A lone tyrosine sits among phenylalanines, leucines and charged side chains on a helical face of bacterial RNA polymerase subunit sigma-70. This protein is our target, and the design is a 72-residue minibinder.

The target sequence: MDIDFLLLQRMKRGDENAFDVFVRKYYKEILNYCNYHCPDTSTAEDLTQETFLRFFEKLSDYRYMGKTKNYLYTIAGNLCRDSYKKIRESLLEEQSLEIQDCLHPPETDELLNRLTIKAALDRLPAELREVIILYYFQELKLTEISSTLQIGLPLVKYRVKQAKTHLERLLREE

The starting binder: PTLQQSLRALQDEYVAKMVGKSGEEFKRLLKEFAKAADRVLARHGYSPEQRRQSMAFVVYVLLQRVEKARAQ

Structure prediction before any mutation:
């Protein structure tokens, strides 16, 4: 029996312990995903909270199909893309200094590896960035990515390959 | 303000109040927070069932942020 199915049934019945188990299971994973998509940790925390709130808002209507993780990622992805569009529109409407991009300025050299990888990810085309984050950093199976993004498996494989090539080039230039 | 903005503001307020507290005072503040958060969720259209389901998570986030603040 799938554990998520049992958790979801208990949650629908109002079992508070099931809610705690569910949140502890997925919170860090969704937060990590949002951190790869957001300019700072505070924004990532806010988008993570909103992801779970939207999931719980729809809980009674949610039909379990073995895709709970994918549904959480779909919500998080939509929220991250909406946040990016809002930031981009603000930048186009202001003649303020270009925010260095959506990237955080590096604070120190000891953070270099994580900041270098995040900087390279932010320079990828959006479609490639999304697939490589899900594949490498969230460790989703290709079929799970296909379901989450609602694109065909061949296109997922193609985008992973293209993203690897682009990322390797960008990291070499750093 | 959006739901997230309202919850963030409320959570920031209570993190500041709770980080130095323990025991019954901590529990009292948590109850106050839950009551305020329930009103925020209601204002944004959450049904009583949705609020009950969401409250455990909203409290979890508050407690995570209190823990983070205490570590600093």
């Amino acid at each position: 029996m799938d554990i998520d199915f049992l958790l979801l049934q208990r949650m629908k019945r109002g079992d508070e312990n099931a809610f705690d188990v569910f949140v502890r299971k997925y919170y860090k994973e969704i937060l990590n995903y949002c951190n790869y998509h957001c300019p700072d940790t505070s924004t990532a925390e806010d988008l993570t909270q909103e992801t779970f709130l939207r999931f719980f808002e729809k809980l009674s209507d949610y039909r379990y199909m073995g895709k709970t993780k994918n549904y959480l990622y779909t919500i998080a992805g939509n929220l991250c893309r909406d946040s990016y569009k809002k930031i981009r529109e603000s930048l186009l409407e202001e003649q303020s200094l270009e925010i260095q991009d959506c990237l955080h300025p590096p604070e120190t050299d000891e953070l270099l590896n994580r900041l270098t990888i995040k900087a390279a990810l932010d320079r990828l085309p959006a479609e490639l960035r999304e697939v490589i984050i899900l594949y490498y950093f969230q460790e989703l199976k290709l079929t799970e990515i296909s379901s989450t993004l609602q694109i065909g498996l061949p296109l997922v494989k193609y985008r992973v390959k293209q993203a690897k090539t682009h990322l390797e080039r960008l990291l070499r230039e750093e | 303000p959006t739901l997230q903005q309202s919850l963030r503001a409320l959570q920031d307020e209570y993190v500041a109040k709770m980080v130095g507290k323990s025991g019954e005072e901590f529990k009292r503040l948590l109850k106050e927070f839950a009551k305020a958060a329930d009103r925020v969720l209601a204002r944004h259209g959450y049904s009583p069932e949705q609020r009950r389901q969401s409250m455990a998570f909203v409290v979890y986030v508050l407690l995570q942020r209190v823990e983070k603040a205490r570590a600093q």

Every structure and outcome here is computed, and none has been measured. A script makes each candidate by mutating the parent sequence, meaning the best design so far.

Problem: What does R8Y/S54H do, with a tyrosine in the binder's helix 1 and a histidine in helix 3?

Solution: It gives a predicted loss. Neither the parent sequence nor the candidate is placed reliably on the target, so there are no trustworthy contacts to explain the difference.

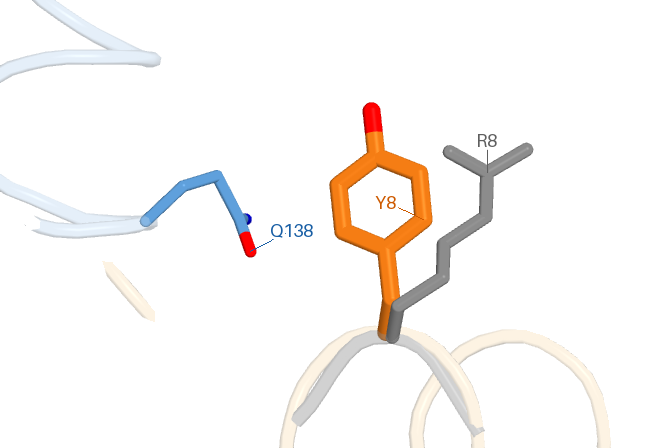
R8Y near target Gln138, with the old binder laid onto the new pose; close-ups show the old side chain in gray, the new one in orange and target residues in blue. In every panel, a dashed line is a polar contact in that particular model; the text goes by what most predictions agree on, which may be fewer bonds.

Problem: How does S54V/F57D fare, with both mutations in helix 3?

Solution: This candidate underperforms in silico. A small polar residue becomes hydrophobic and an aromatic ring becomes an acid, but the binding geometry stays uncertain and neither change can be singled out.

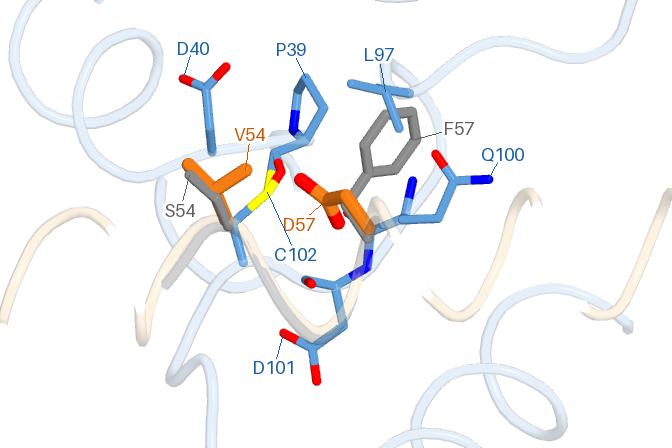
S54V/F57D with target Pro39, Asp40, Leu97 and Asp101, the old binder superimposed on the new pose.

Problem: What about Q4Y/R65Q, which adds a ring to helix 1 and takes a positive charge from helix 3?

Solution: The calculation disfavors the pair. With no dependable model of either complex, the cause remains open.

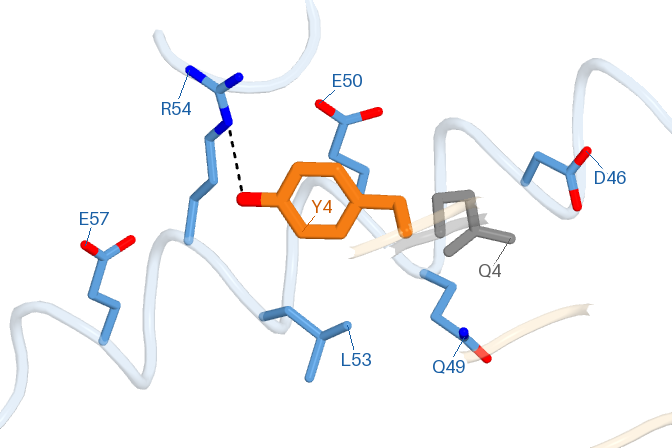
Q4Y with target Asp46, Gln49, Glu50 and Leu53.

Problem: What happens when Q11M replaces an amide in helix 1 with a thioether?

Solution: The candidate is predicted to bind worse. Methionine gives up glutamine's hydrogen-bonding amide, though neither model is certain enough to show a lost partner.

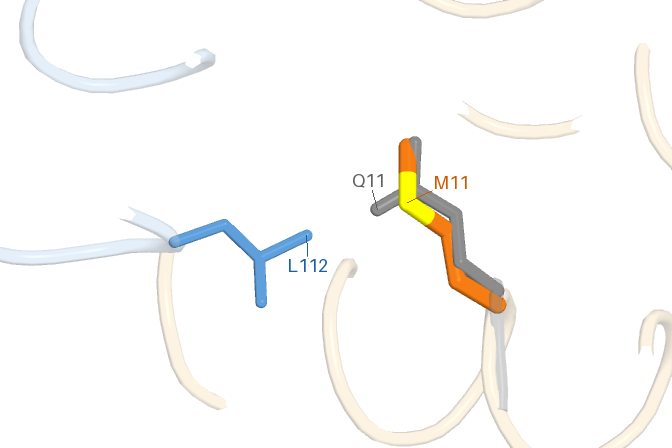
Q11M beside target Leu112, with the old binder overlaid on the new pose.

Problem: How does helix 1 take L7Y, a change from leucine to the larger tyrosine?

Solution: The result is a predicted loss. The binder's position is unresolved before and after, so contacts offer no explanation.

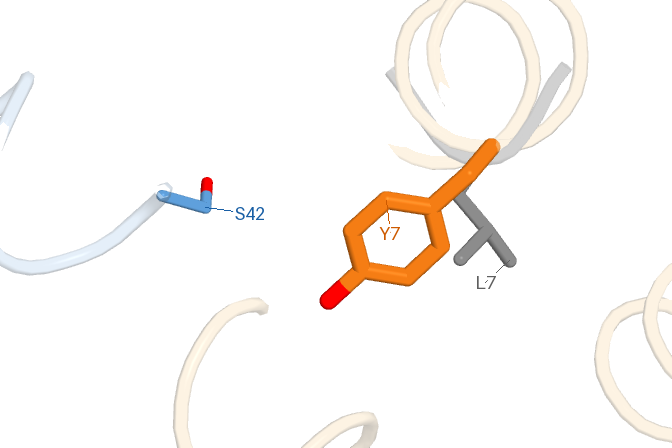
L7Y beside target Ser42, with the old binder overlaid on the new pose.

Problem: Does V61T matter, given that it only exchanges a methyl for a hydroxyl in helix 3?

Solution: It underperforms in silico. Threonine has much the same shape as valine, so polarity may be the cost, but there is no settled interface to check that against. The starting design remains the parent sequence.

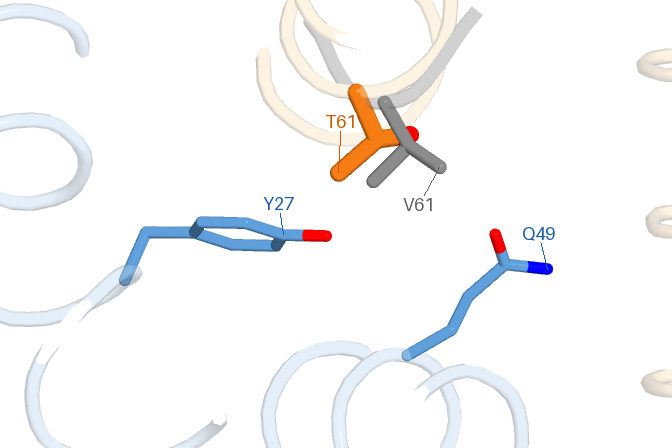
V61T with target Tyr27 and Gln49.

Problem: What comes of Q53R, which lengthens a helix 3 side chain and gives it a positive charge?

Solution: A large predicted gain follows, and Q53R is carried forward. With Gln53 the binder had no reliable placement. Now it has one, with its Arg53 lying against target Phe19. Arginine can meet an aromatic ring through both its hydrocarbon stem and its flat, charged tip, which may help fix helix 3 on this face.

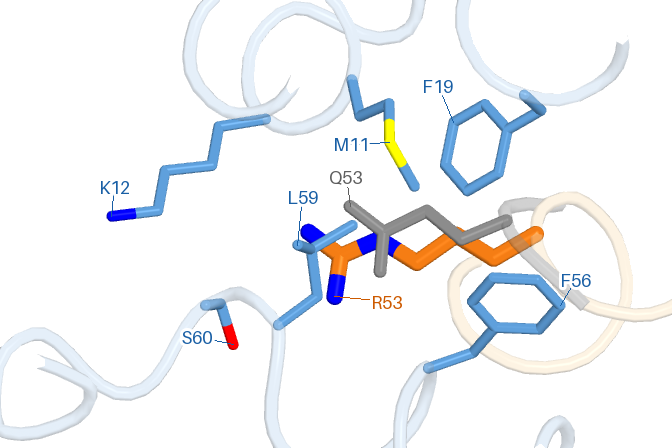
Q53R with target Met11, Phe19, Phe56 and Leu59.

Problem: What is the effect of F57H, one ring for another in helix 3?

Solution: The candidate is predicted to bind far worse. In the parent sequence, Phe57 nestles among target Val23, Tyr27, Gln49, Phe52, Leu53 and Phe56. With histidine, the model loses its well-defined arrangement. That patch is mostly hydrophobic and probably offers a polar ring little in return for shedding its water.

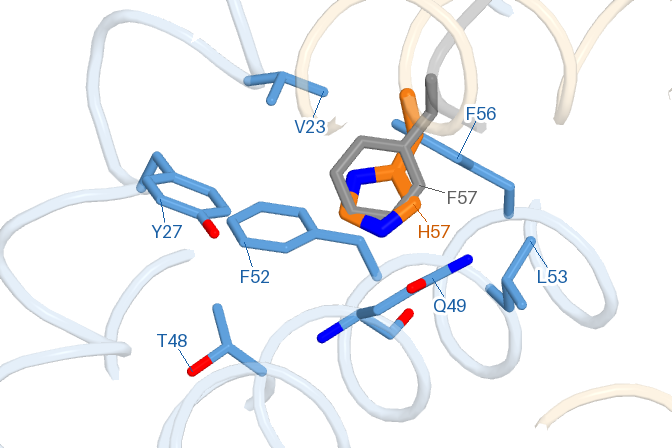
F57H with target Val23, Tyr27, Phe52, Leu53 and Phe56.

Problem: How does helix 3 respond to S54A/Y60P?

Solution: The calculation strongly disfavors it. Binder Ser54 only grazes target Leu53 and Phe56, while binder Tyr60 rests on target Val23, Arg24 and Tyr27. The candidate can no longer be docked with confidence. Proline is the likelier culprit, since it removes the ring and breaks a helical backbone hydrogen bond, but the mutations are not tested separately.

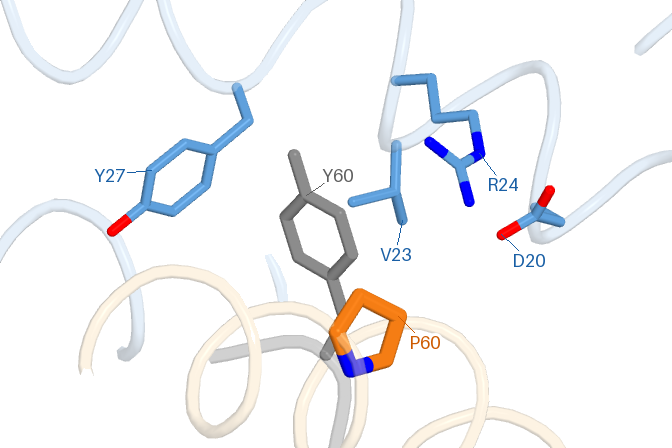
Y60P with target Asp20, Val23, Arg24 and Tyr27.

Problem: What does R53D/V61W bring, reversing one charge and enlarging one side chain in helix 3?

Solution: It brings a large predicted loss. The parent sequence sets Arg53 against target Phe19 and Val61 against target Gln49, whereas the candidate has no clear binding mode. A short acid is a poor partner for an aromatic face, and tryptophan may crowd a space that suits valine. Either or both could be responsible.

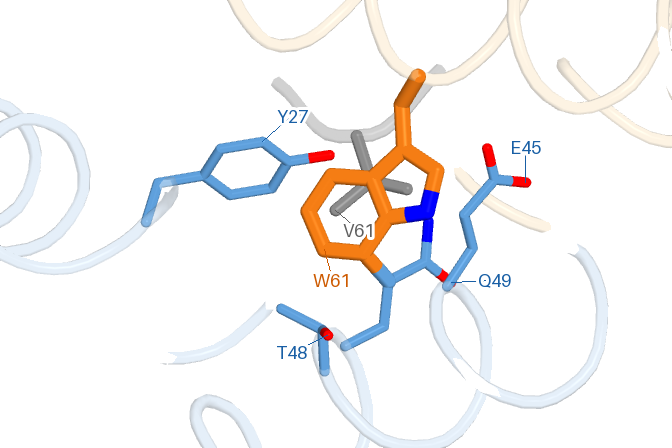
V61W with target Tyr27, Glu45, Thr48 and Gln49.

Problem: What if Y46A trims a tyrosine in a binder loop down to alanine?

Solution: The candidate is predicted to bind worse. Binder Tyr46 brushes target Leu53 and Glu57, and alanine keeps no consistent contact. Even this light touch may be useful, or the larger side chain may support the loop itself.

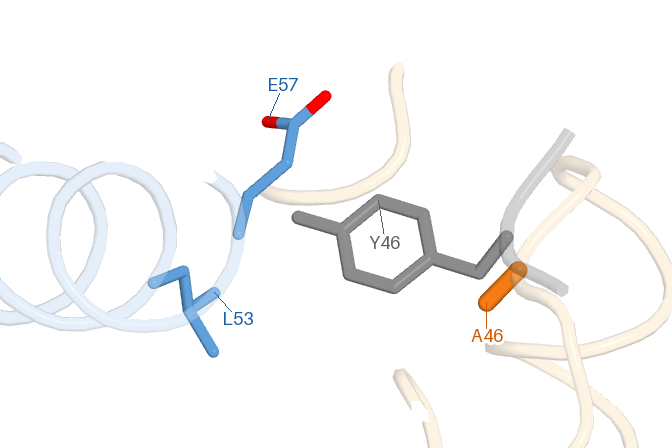
Y46A with target Leu53 and Glu57.

Problem: How does Q50F/R52K perform, near the beginning of helix 3?

Solution: It outperforms the parent sequence in silico, and both mutations are kept. Where binder Gln50 only skimmed target Glu57, Phe50 presses against target Leu53, Phe56 and Glu57. Binder position 52 has no lasting target contact as either arginine or lysine. Wider hydrophobic coverage by the new ring is a plausible explanation, although the result belongs to the pair.

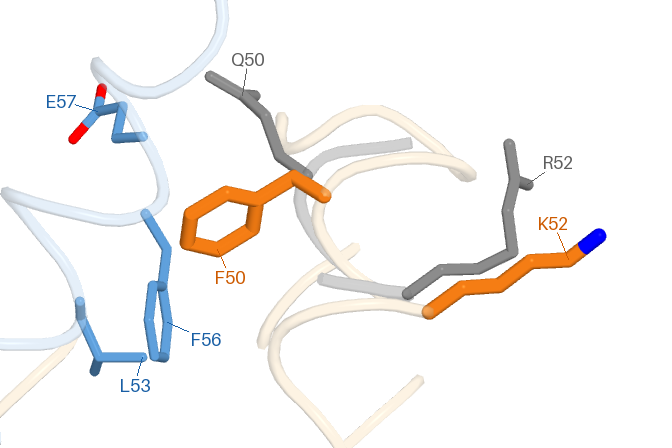
Q50F/R52K with target Leu53, Phe56 and Glu57.

Problem: What happens when R8F puts a phenylalanine in helix 1?

Solution: The predicted loss is large. Binder Arg8 forms salt bridges with target Glu45 and Asp46 and hydrogen bonds to target Ser42, including its backbone. Phenylalanine can make none of these bonds, and the binder's placement becomes uncertain. This acidic part of the target seems to need a polar partner.

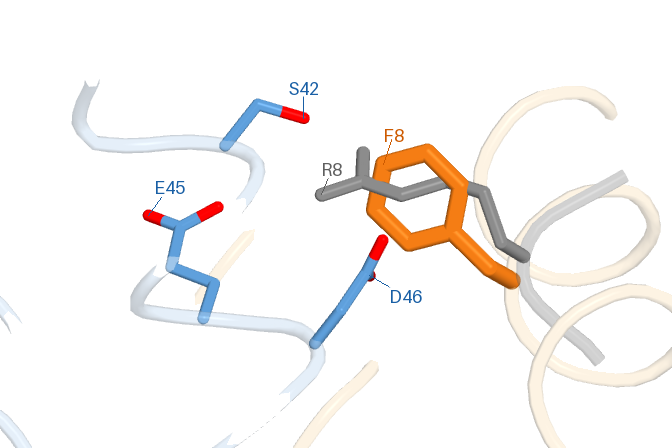
R8F with target Ser42, Glu45 and Asp46.

Problem: Where does L3M/R8P, a double mutation in helix 1, leave the design?

Solution: It underperforms by a wide margin in silico. Binder Pro8 touches target Asp46 but lacks arginine's salt bridges and hydrogen bonds, and binder Met3 loses leucine's faint contact with target Leu53. Binder Gln4 also gives up its hydrogen bonds to target Asp46 and Gln49.

New contacts appear, from binder Leu7 to target Gln49 and from binder Arg65 to the backbone of target Glu45, but apparently do not compensate. The shifts would fit proline disturbing the helix, though its effect is not isolated.

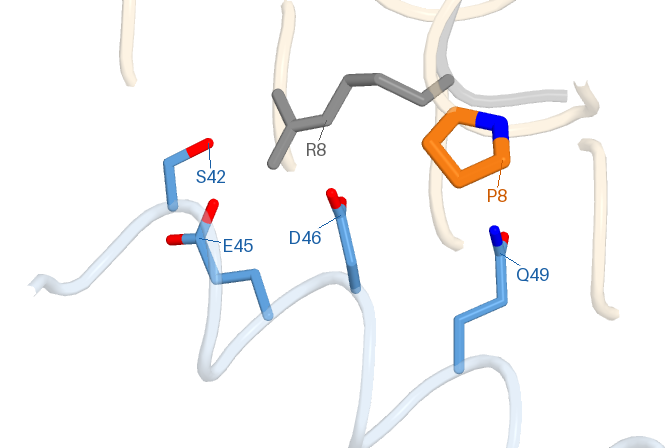
R8P with target Ser42, Glu45, Asp46 and Gln49.

Problem: How does R53Y fare, making this helix 3 position aromatic?

Solution: It is strongly disfavored by the calculation. Binder Arg53 lies against target Phe19 and hydrogen bonds to the backbone of target Phe56. Tyrosine contacts target Met11, Phe19 and Phe56, and bonds to the Met11 backbone instead.

Those local contacts look reasonable and do not explain the drop. Elsewhere, binder Ala56 reaches target Phe19, but binder Phe50 loses target Phe56 and binder Phe57 loses target Leu53. Accommodating tyrosine may ease the helix away from the hydrophobic patch.

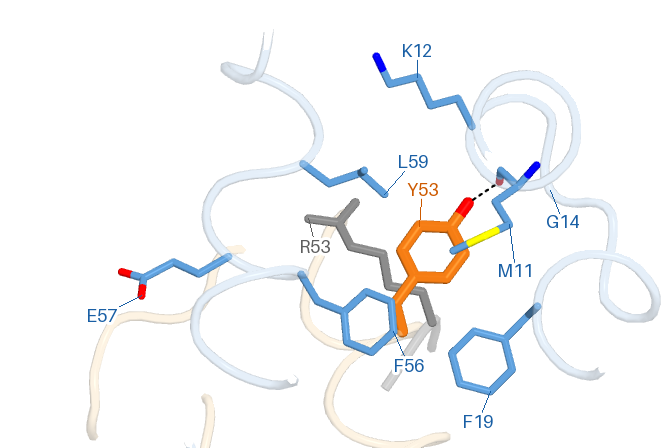
R53Y with target Met11, Phe19, Phe56 and Leu59.

Problem: What does Y46K do, placing a positive charge in the binder loop?

Solution: Predicted binding is essentially unchanged, and the parent sequence keeps its tyrosine. The ring's packing against target Glu57 gives way to a salt bridge with the same residue. Since alanine fared worse here, the position may simply benefit from a longer side chain, whether aromatic or charged.

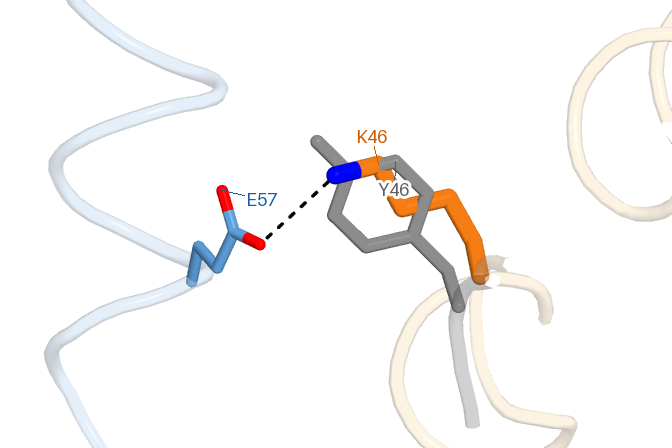
Y46K with target Glu57.

Problem: What follows from F57I, which replaces a ring in helix 3 with a branched aliphatic side chain?

Solution: The candidate is predicted to bind better and becomes the parent sequence. Isoleucine meets the same target residues as phenylalanine: Val23, Tyr27, Gln49, Phe52, Leu53 and Phe56. Around it, binder Ala56 gains contact with target Phe19 and Asp20, and binder Val61 with target Tyr27. Packing is lost between binder Gln4 and target Gln49, and between binder Tyr46 and target Glu57.

A smaller side chain may let helix 3 settle closer, provided it stays hydrophobic, which histidine and aspartate do not.

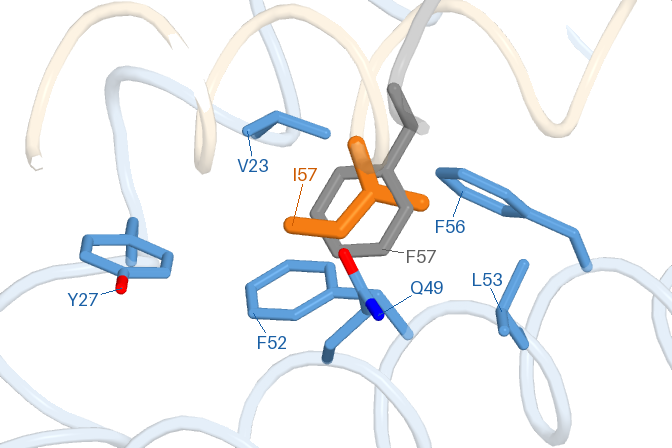
F57I with target Val23, Tyr27, Gln49, Phe52, Leu53 and Phe56.

Problem: How does helix 1 take R8H, with histidine in place of arginine?

Solution: The calculation finds little difference, so arginine stays. Its bonds to target Ser42, Glu45 and Asp46 are replaced by histidine's hydrogen bond and packing with Asp46 alone. A polar link to this acidic patch may be enough, something neither phenylalanine nor proline can offer with its side chain.

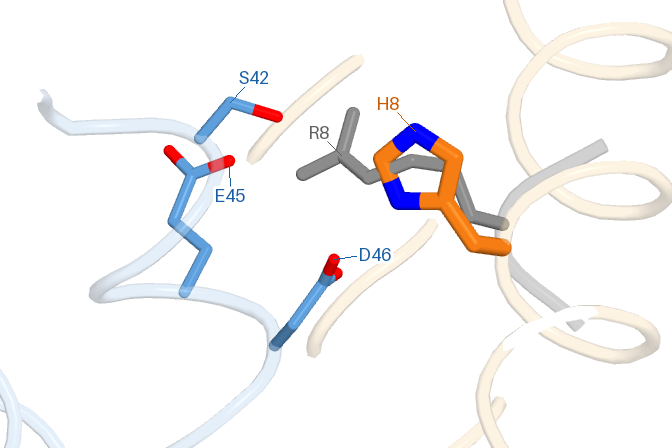
R8H with target Ser42, Glu45 and Asp46.

The best design overall carries Q50F/R52K/Q53R/F57I. It is predicted to bind far better than the start, and its interface is modelled with confidence.

Its sequence: PTLQQSLRALQDEYVAKMVGKSGEEFKRLLKEFAKAADRVLARHGYSPEFRKRSMAIVVYVLLQRVEKARAQ

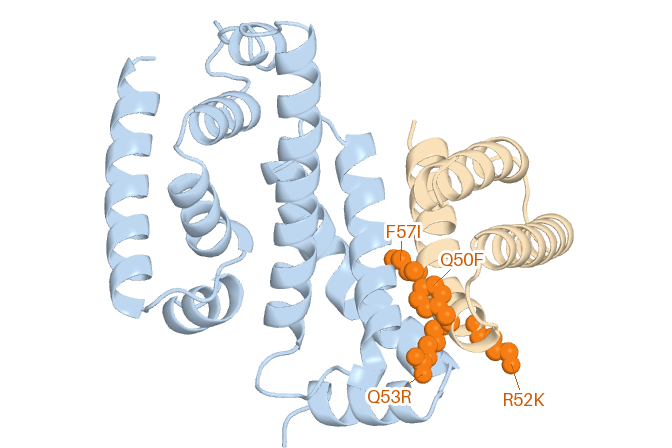
The whole final complex, with the target in pale blue, the binder in pale orange and the side chains that differ from the start as orange spheres.

What the predictions favor for this target is a helix laid across its hydrophobic patch. Binder position 57 sits at the center and needs a nonpolar side chain, with isoleucine preferred to phenylalanine. On one side, binder Phe50 covers target Leu53 and Phe56, binder Arg53 lies against target Phe19 and Phe56, and the binder's small Ala56 fits beside target Phe19 and Asp20. Arginine is clearly the most favored of the residues tried at 53. On the other side, binder Tyr60 and Val61 both meet Tyr27, the site's lone tyrosine.

The neighboring polar surface calls for hydrogen bonds and complementary charge. In the model, binder Gln4 and Gln11 bond to target Gln49, and binder Lys68 pairs with target Glu45. Binder position 8 does about equally well with arginine or histidine facing target Asp46.

The predictions argue against a polar residue at binder position 57, phenylalanine at 8, tyrosine at 53 and alanine at 46. On the less direct evidence of paired mutations, they also advise against an acid at 53, a bulky ring at 61 and proline within either contacting helix.